The target is an SRPBCC domain-containing protein from Saccharomycetales.

Target sequence: MSNYSINTSIIINASPEKVREVFLDFSTYKEWSAFIQSIEPVKDNSINPGDNLNVGLSFEQEGTSITKLQPVILTNSATEFSWKGVLLSSYIFEGSHKFEFNPVQGDSNKTELVHSEQFAGALKYPLLYFIKDKTEKNFQRFNEAIKSRAETS

Starting minibinder: QEYKFSKKELRKIANLIELYIFNPKPENSEKLKKFARDLIDELKKAGRPQDAEFIKKLEEMLKQVQ

Computed backbone of the complex, before any changes:
């Protein structure tokens, strides 16, 4: 595993199309999501590569500590949704946040969700040392939340 | 290519990330401001031209934290 990334995955008992549909149903996030509390298109409902999103993250505390960012969408396809975000500045920290909705061979009703962050910038190695565990745990919390939603809806 | 902050600078940067990104609470505002001001002072004392934009961004962040 590269020191430049955080990678998590989970098997979801729902088709890739269903998992992606749940992921894109942004208005329902308050009902099921963890870590990623909100995703809102900036311009109308446009979610094309190059468009911005307003994203609200909650790392540790319920309801009172929301970290907001306005990332740029990199990919929105049947198998991948990803964005690029900047923390403080691109000189310090820049990351590509990715969700892959991968089919499981031999079972069209299952998905391997790969949820990852690829880091860049001057501080990527030292910052990863300090933030990796907390960020990875929060990715896992999101993965379990979307799994539960996709399997029951 | 490779850019090295001192261990002291890295600790201050990590603390800023914790207070600004991971745990942004009103009761942490004064602590956040202290770490940011201390980091700005250290960077200015070091006098490295490549830090200029980072210092500017930190100063802008300080104006927004209330």
């Amino acid at each position: 595993m590269s020191n430049y990334s955080i990678n998590t995955s989970i098997i979801i008992n729902a088709s890739p199309e269903k998992v992606r549909e749940v992921f894109l149903d942004f208005s329902t996030y308050k009902e099921w999501s963890a870590f990623i509390q909100s995703i809102e298109p900036v311009k109308d409902n446009s979610i094309n590569p190059g468009d911005n999103l307003n994203v609200g993250l909650s790392f540790e505390q319920e309801g009172t500590s929301i970290t907001k960012l306005q990332p740029v969408i990199l990919t929105n396809s049947a198998t991948e949704f990803s964005w690029k975000g900047v923390l403080l500045s691109s000189y310090i920290f820049e990351g590509s946040h990715k969700f892959e909705f991968n089919p499981v061979q031999g079972d069209s009703n299952k998905t391997e969700l790969v949820h990852s962050e690829q880091f860049a910038g001057a501080l990527k190695y030292p910052l990863l040392y300090f933030i990796k565990d907390k960020t990875e745990k929060n990715f896992q919390r999101f993965n379990e939340a979307i799994k539960s939603r996709a399997e029951t809806s | 290519q490779e850019y090295k902050f001192s261990k002291k600078e890295l600790r201050k940067i990590a603390n800023l990330i914790e207070l600004y990104i991971f745990n942004p609470k009103p009761e942490n505002s004064e602590k956040l401001k202290k770490f940011a001001r201390d980091l700005i002072d250290e960077l200015k004392k070091a006098g490295r031209p490549q830090d200029a934009e980072f210092i500017k961004k930190l100063e802008e962040m300080l104006k927004q934290v209330q």

Every structure and effect described here is a model's prediction, and none has been checked by experiment.

In the first trial, Y3→R/F22→K leaves the binder's predicted hold on the target looser than that of the starting sequence. Both substitutions trade an aromatic ring for a positive charge, one in the binder's opening loop and one in its first helix. Neither version can be placed reliably on the target, so there are no contacts to explain the difference. The starting sequence remains the working design.

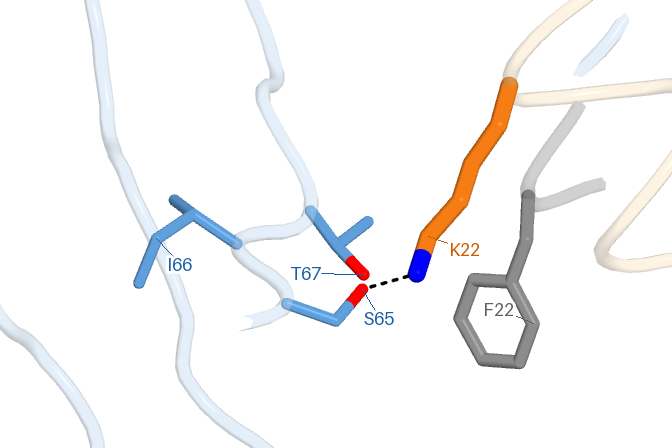
F22→K near the target's S65, I66 and T67, with the starting binder laid onto the variant's pose; old side chains are gray, new ones orange and target residues blue. Here and below, any dashes link polar atoms that lie close in one sampled model; a bond that most other predictions lack is treated as absent in the text.

Carrying Y3→L/E18→L, the binder is probably a much stronger one, and a well-defined complex now appears. L3 rests against the target's Y91, while L18, in the first helix, meets L127 and F130 on a target helix. Leucine plausibly suits that greasy patch better than a charged glutamate, though the two substitutions share the credit. This becomes the working design.

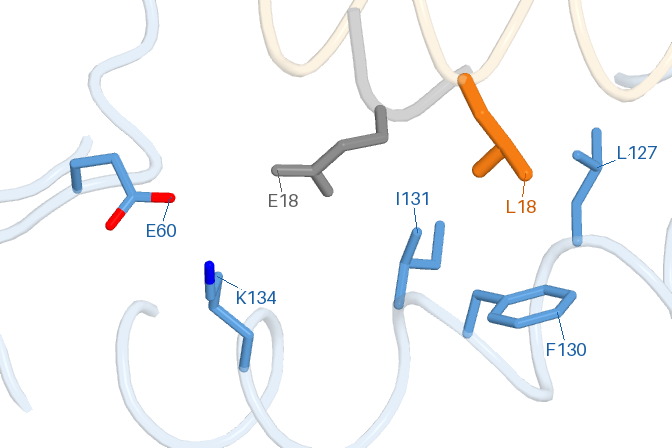
E18→L with the target's E60, L127, F130, I131 and K134.

When you put I17→P/L18→A/P24→D into the binder, predicted affinity falls sharply. The model can no longer settle on a binding mode. In the working design, I17 nestles among the target's L87, L88 and L127, and the loop residue P24 lies against the target's S65. Proline tends to break a helix, alanine has little of L18's reach, and aspartate makes the loop more flexible, so any of the three could be responsible.

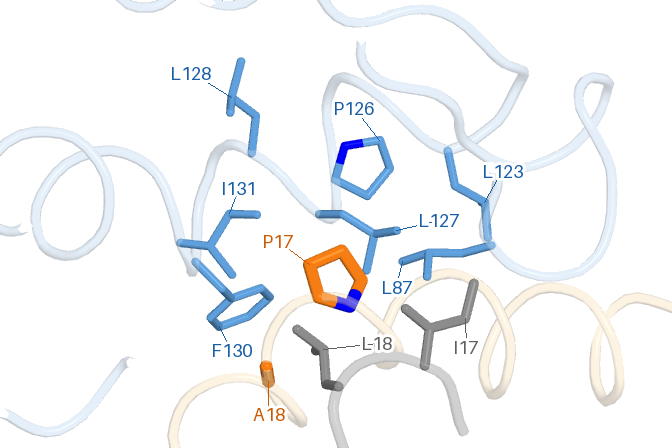
I17→P and L18→A laid onto the working design's pose, near the target's L87, L123, L127 and F130.

P24→R/L58→S leaves the modelled grip far looser, with no dependable placement. Besides removing the proline beside the target's S65, it takes away a leucine in the binder's third helix that touches the target's L88. A small, polar serine is probably a poor partner for that hydrocarbon side chain.

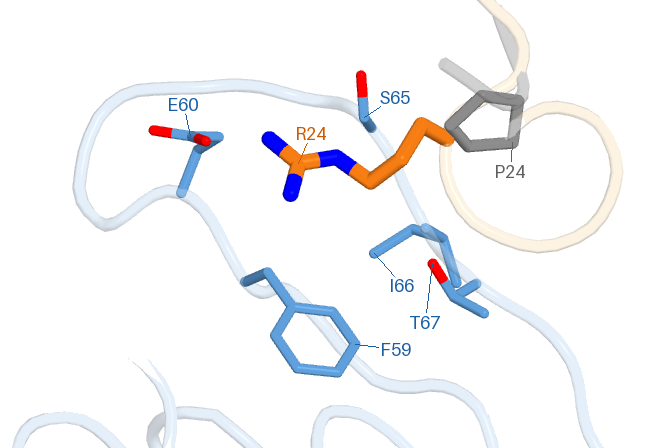
P24→R laid onto the working design's pose, near the target's F59, E60 and S65.

With P24→S/K25→V, the binder is likely to be much weaker, and its position again becomes uncertain. The binder's K25 only grazes the target's S65, whereas P24 sits firmly against it. Every replacement of P24 so far has gone badly, suggesting that its rigid ring helps shape the loop, although it has never been changed alone.

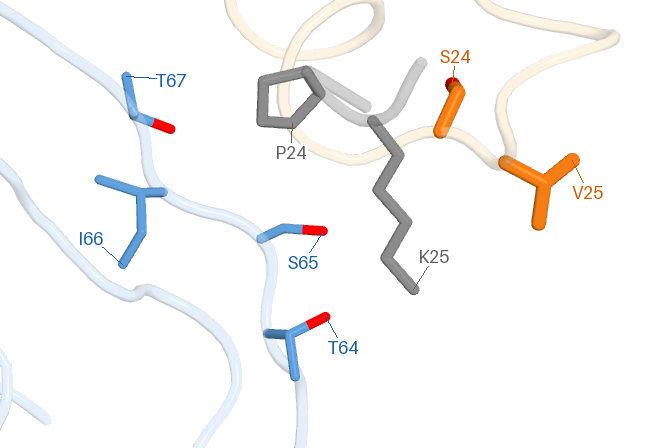
P24→S and K25→V laid onto the working design's pose, beside the target's T64 through T67.

Put I13→L/I17→F into the binder and computed affinity drops steeply. These isoleucines sit a turn apart in the first helix, I13 against the target's I92 and L123, and I17 against its L87, L88 and L127. Both replacements are hydrophobic, yet no clear complex emerges. Shape seems to matter here: leucine branches at a different carbon, and phenylalanine needs more room.

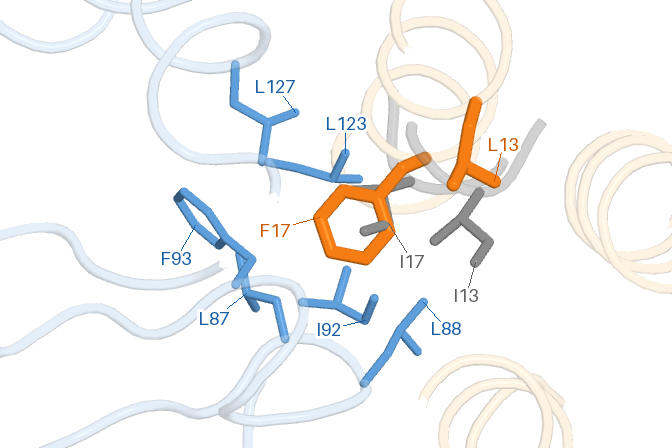
I13→L and I17→F among the target's L87, L88, I92, F93, L123 and L127.

L3→M/I13→M makes the predicted hold much looser and leaves the docking unresolved. The binder's contacts with the target's Y91, I92 and L123 now depend on flexible, unbranched methionines. As in the previous trial, I13 is among the residues lost, hinting that its compact shape fits well between the target's I92 and L123.

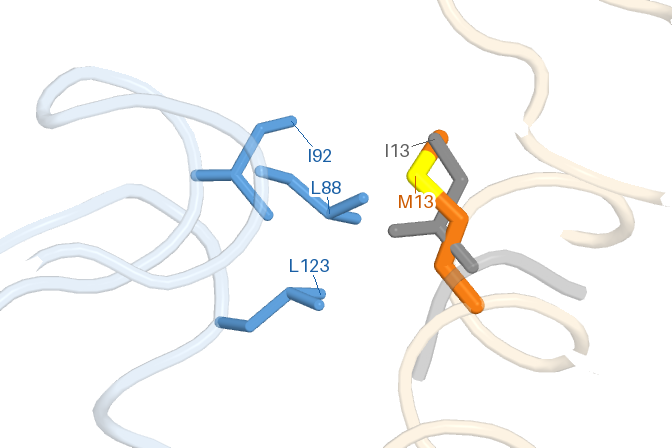
I13→M beside the target's L88, I92 and L123.

Carrying L18→E/I21→F/K31→E, the binder is probably weaker than the working design. It still docks, but in a shifted position. E18 gives up the target's L127 and F130 for a salt bridge with its K134. F21, in the first helix, keeps the backbone hydrogen bond to the target's T67 and the contact with F59, but trades L87 for T67 and L69. E31, like the lysine it replaces, stays clear of the target.

The shift also brings the binder's L10 to the target's P126, A14 to F130, and N23 into a hydrogen bond with S65. Meanwhile the binder's F5 and I13 leave the target's I92, and L10 leaves L123. The new contacts apparently do not repay the lost hydrophobic ones.

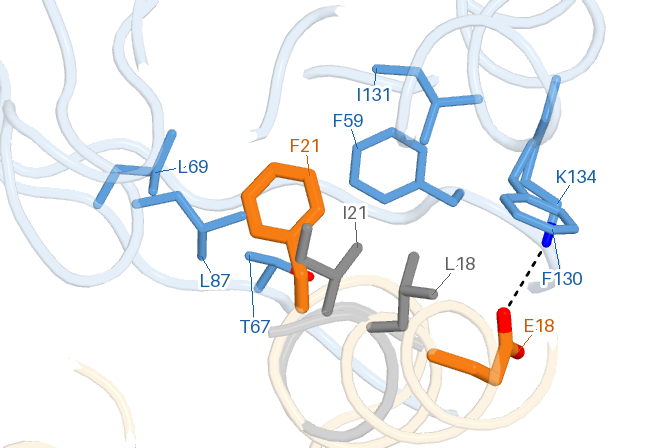
L18→E and I21→F with the target's F59, T67, L69, L87, F130 and K134.

When you introduce L3→F/A14→R, predicted affinity holds about level. F3 meets the target's Y91 just as leucine does. In the first helix, A14 touches the target's L123, while R14 stretches to P126, L127 and F130 instead, presumably using the hydrocarbon stem of its side chain. The longer reach brings no clear gain, and the working design stays as it is.

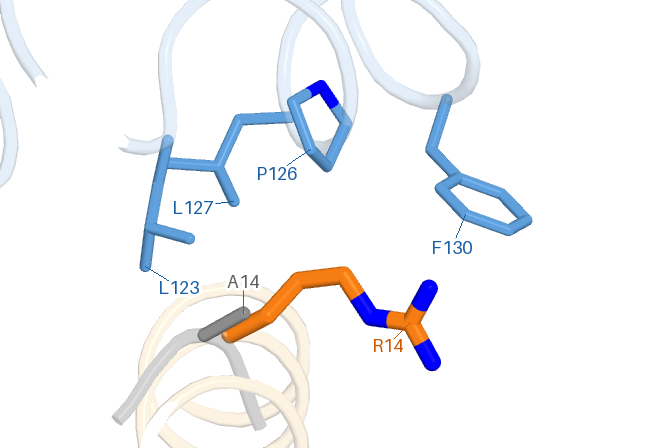
A14→R with the target's L123, P126, L127 and F130.

I17→L/K57→R/M61→R leaves the expected hold far looser, and the binder has no trustworthy placement. K57 and M61, in the third helix, only skim the target's L88, whereas I17 is surrounded by the target's L87, L88 and L127. Even a switch to leucine may spoil that fit, but new arginines beside a hydrophobic surface could also be to blame.

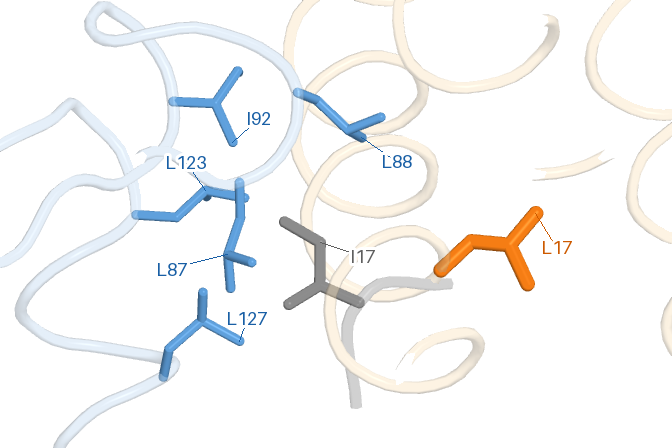
I17→L laid onto the working design's pose, among the target's L87, L88, I92, L123 and L127.

With E2→R/F5→Y in its opening loop, the binder is probably much weaker. No convincing complex forms. E2 has no lasting contact in this working design, while F5 leans on the target's I92. Tyrosine's added hydroxyl may be unwelcome in that nonpolar setting, though the charge reversal at position 2 cannot be ruled out.

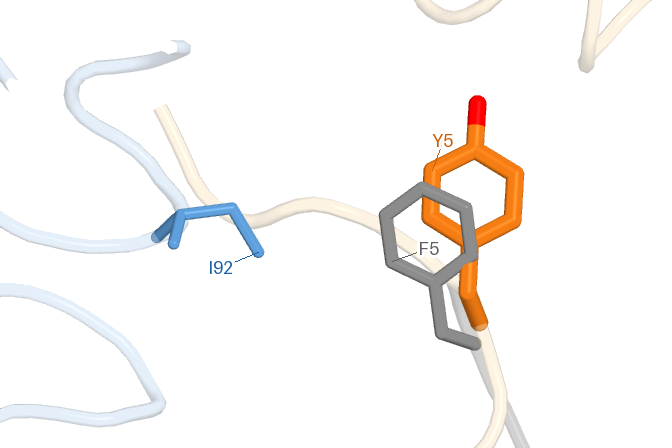
F5→Y laid onto the working design's pose, next to the target's I92.

Put L3→T/I21→Y into the binder and predicted affinity rises. T3 only brushes the target's Y91. Y21 retains the backbone hydrogen bond to the target's T67 and the contact with L87, and exchanges F59 for the strand residues T67 and L69. Since the contact at position 3 thins, the broad ring lying across that strand is the likelier source of the gain. Both substitutions enter the working design.

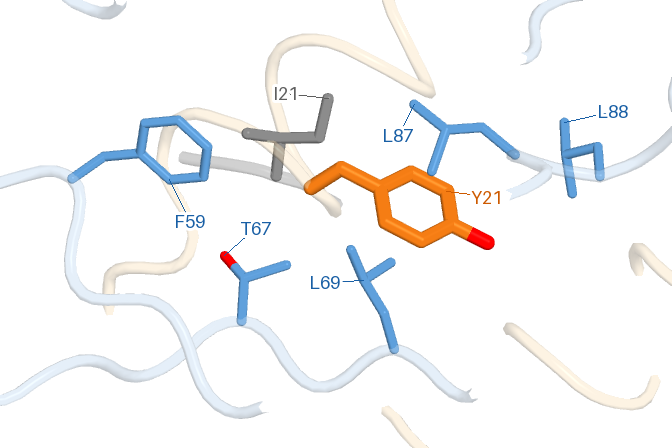
I21→Y with the target's F59, T67, L69, L87 and L88.

T3→L/K4→E/L10→E leaves the computed hold much looser than the new working design's, with no settled binding mode. The binder's T3 and K4 make only glancing contact with the target's Y91, but L10, in the first helix, sits against the target's L123. Glutamate there would press a charge onto a hydrophobic side chain, which is usually costly.

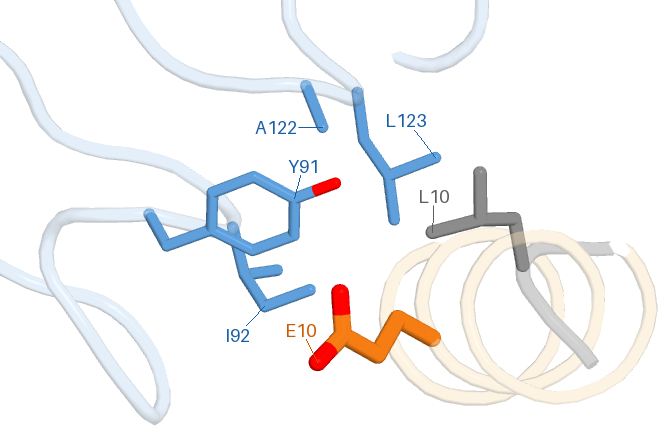
L10→E laid onto the working design's pose, near the target's Y91, I92, A122 and L123.

Carrying E2→K/N28→H, the binder is expected to be far weaker, and the model cannot place it with any certainty. In the current working design E2 lies against the target's Y91, while N28, in the second helix, makes no regular contact. This is another setback involving a positive charge at position 2, but the contacts offer little explanation for its size.

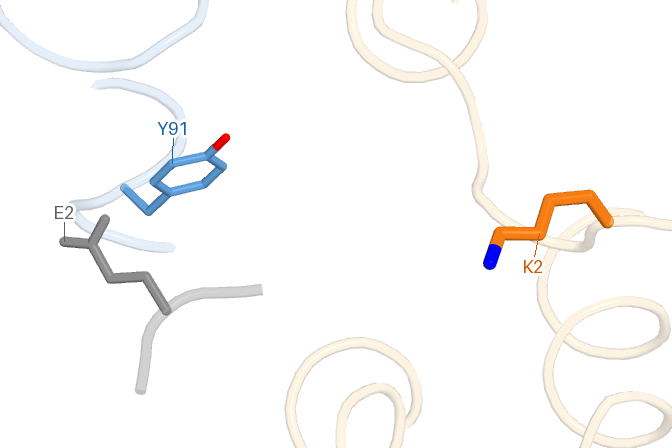
E2→K laid onto the working design's pose, beside the target's Y91.

When you put T3→L/K4→E/L32→V into the binder, modelled affinity goes up. L3 restores full contact with the target's Y91, and E4 skims that ring much as lysine does. Position 32, in the second helix, stays off the interface, while the binder's F54 gains a contact with the target's S89. All three substitutions join the working design. The same T3→L/K4→E pair fares badly alongside L10→E, which points to that glutamate as the earlier problem, although V32 may also be helping here.

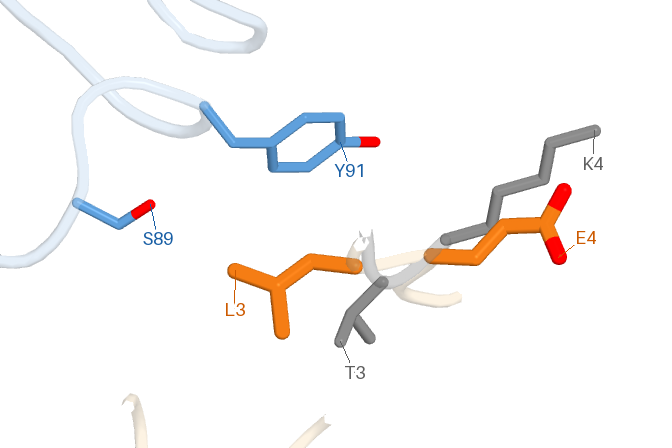
T3→L and K4→E with the target's S89 and Y91.

A14→E/I17→R/Y21→F leaves the predicted grip far looser and the binder's position in doubt. It puts charges where A14 meets the target's L123 and where I17 meets its L87, L88 and L127, and removes the hydroxyl from Y21. Earlier variants still dock with phenylalanine at 21 or arginine at 14, so a charge in the hydrophobic seat of I17 is the leading suspect.

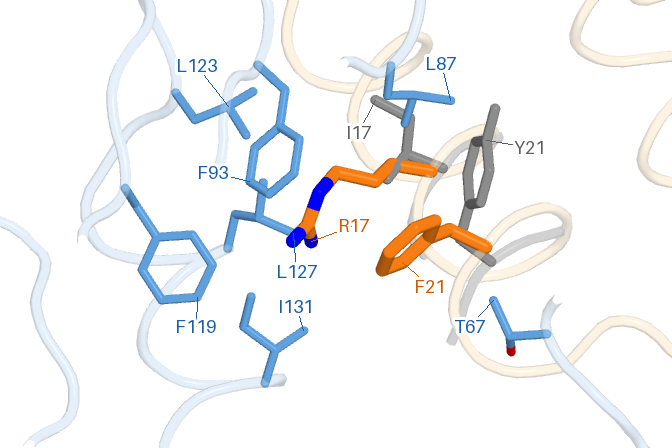
I17→R and Y21→F with the target's T67, L87, F93, L123, L127 and I131.

With L18→K/Y21→E, the binder is probably much weaker, and no reliable complex is found. L18 normally covers the target's L127 and F130, and Y21 spans its T67, L69 and L87. Charged side chains are likely poor substitutes on both surfaces, and lysine at 18 may also be repelled by the target's nearby K134.

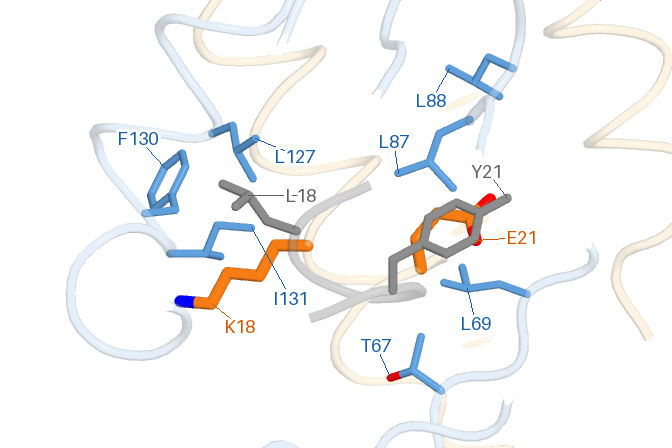
L18→K and Y21→E with the target's T67, L69, L87, L127 and F130.

Put S6→T/A14→I into the binder and predicted affinity falls. Position 6 remains out of contact, while I14 keeps the target's L123 and adds P126. The binder's L3 gains a backbone hydrogen bond to the target's Y91, but F5 loses its contact with that residue. The substitutions may nudge the opening loop out of its preferred fit, though these contacts do not clearly account for the decline.

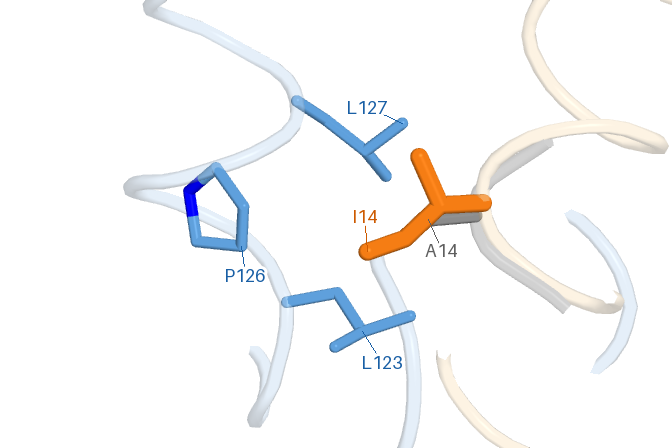
A14→I with the target's L123, P126 and L127.

The best design overall is therefore the one from the T3→L/K4→E/L32→V trial. It differs from the start by Y3→L/K4→E/E18→L/I21→Y/L32→V, has a well-defined modelled interface, and is predicted to bind far more strongly.

Final sequence: QELEFSKKELRKIANLILLYYFNPKPENSEKVKKFARDLIDELKKAGRPQDAEFIKKLEEMLKQVQ

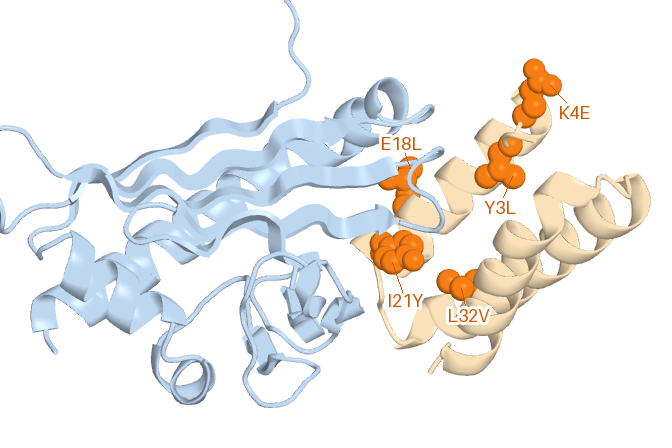
The final complex, with the target pale blue, the binder pale orange and side chains that differ from the start shown as orange spheres.

For this target, the predictions favor a closely fitted hydrophobic face along the binder's first helix. L10, I13 and A14 gather around the target's L123, with I13 also reaching I92. I17 fits among the target's L87, L88 and L127, and L18 covers its L127 and F130. Isoleucine looks safest at 13 and 17, and enlarging A14 brings no evident benefit. Further along, the favored residues are tyrosine at 21, lying over the target's T67, L69 and L87 with a backbone hydrogen bond to T67, and phenylalanine at 22, against its F59, L87 and I131.

Around that helix, the models favor nonpolar L3 and F5 at the target's Y91 and I92, and a proline at 24 that touches and hydrogen-bonds through its backbone to the target's S65, with the binder's K25 beside the target's E60. The binder's F54, L58 and M61 close over the target's L88 from the third helix.

The predictions argue against charges at binder positions 10, 17, 18, 21 and 22, against replacing P24, and, more tentatively, against a positive charge at 2 or polar groups at 5 and 58. Because the substitutions all come in groups, these preferences are inferred from patterns across trials. Their common thread is that shape counts along with hydrophobicity, so even a conservative swap in the middle of this interface deserves caution.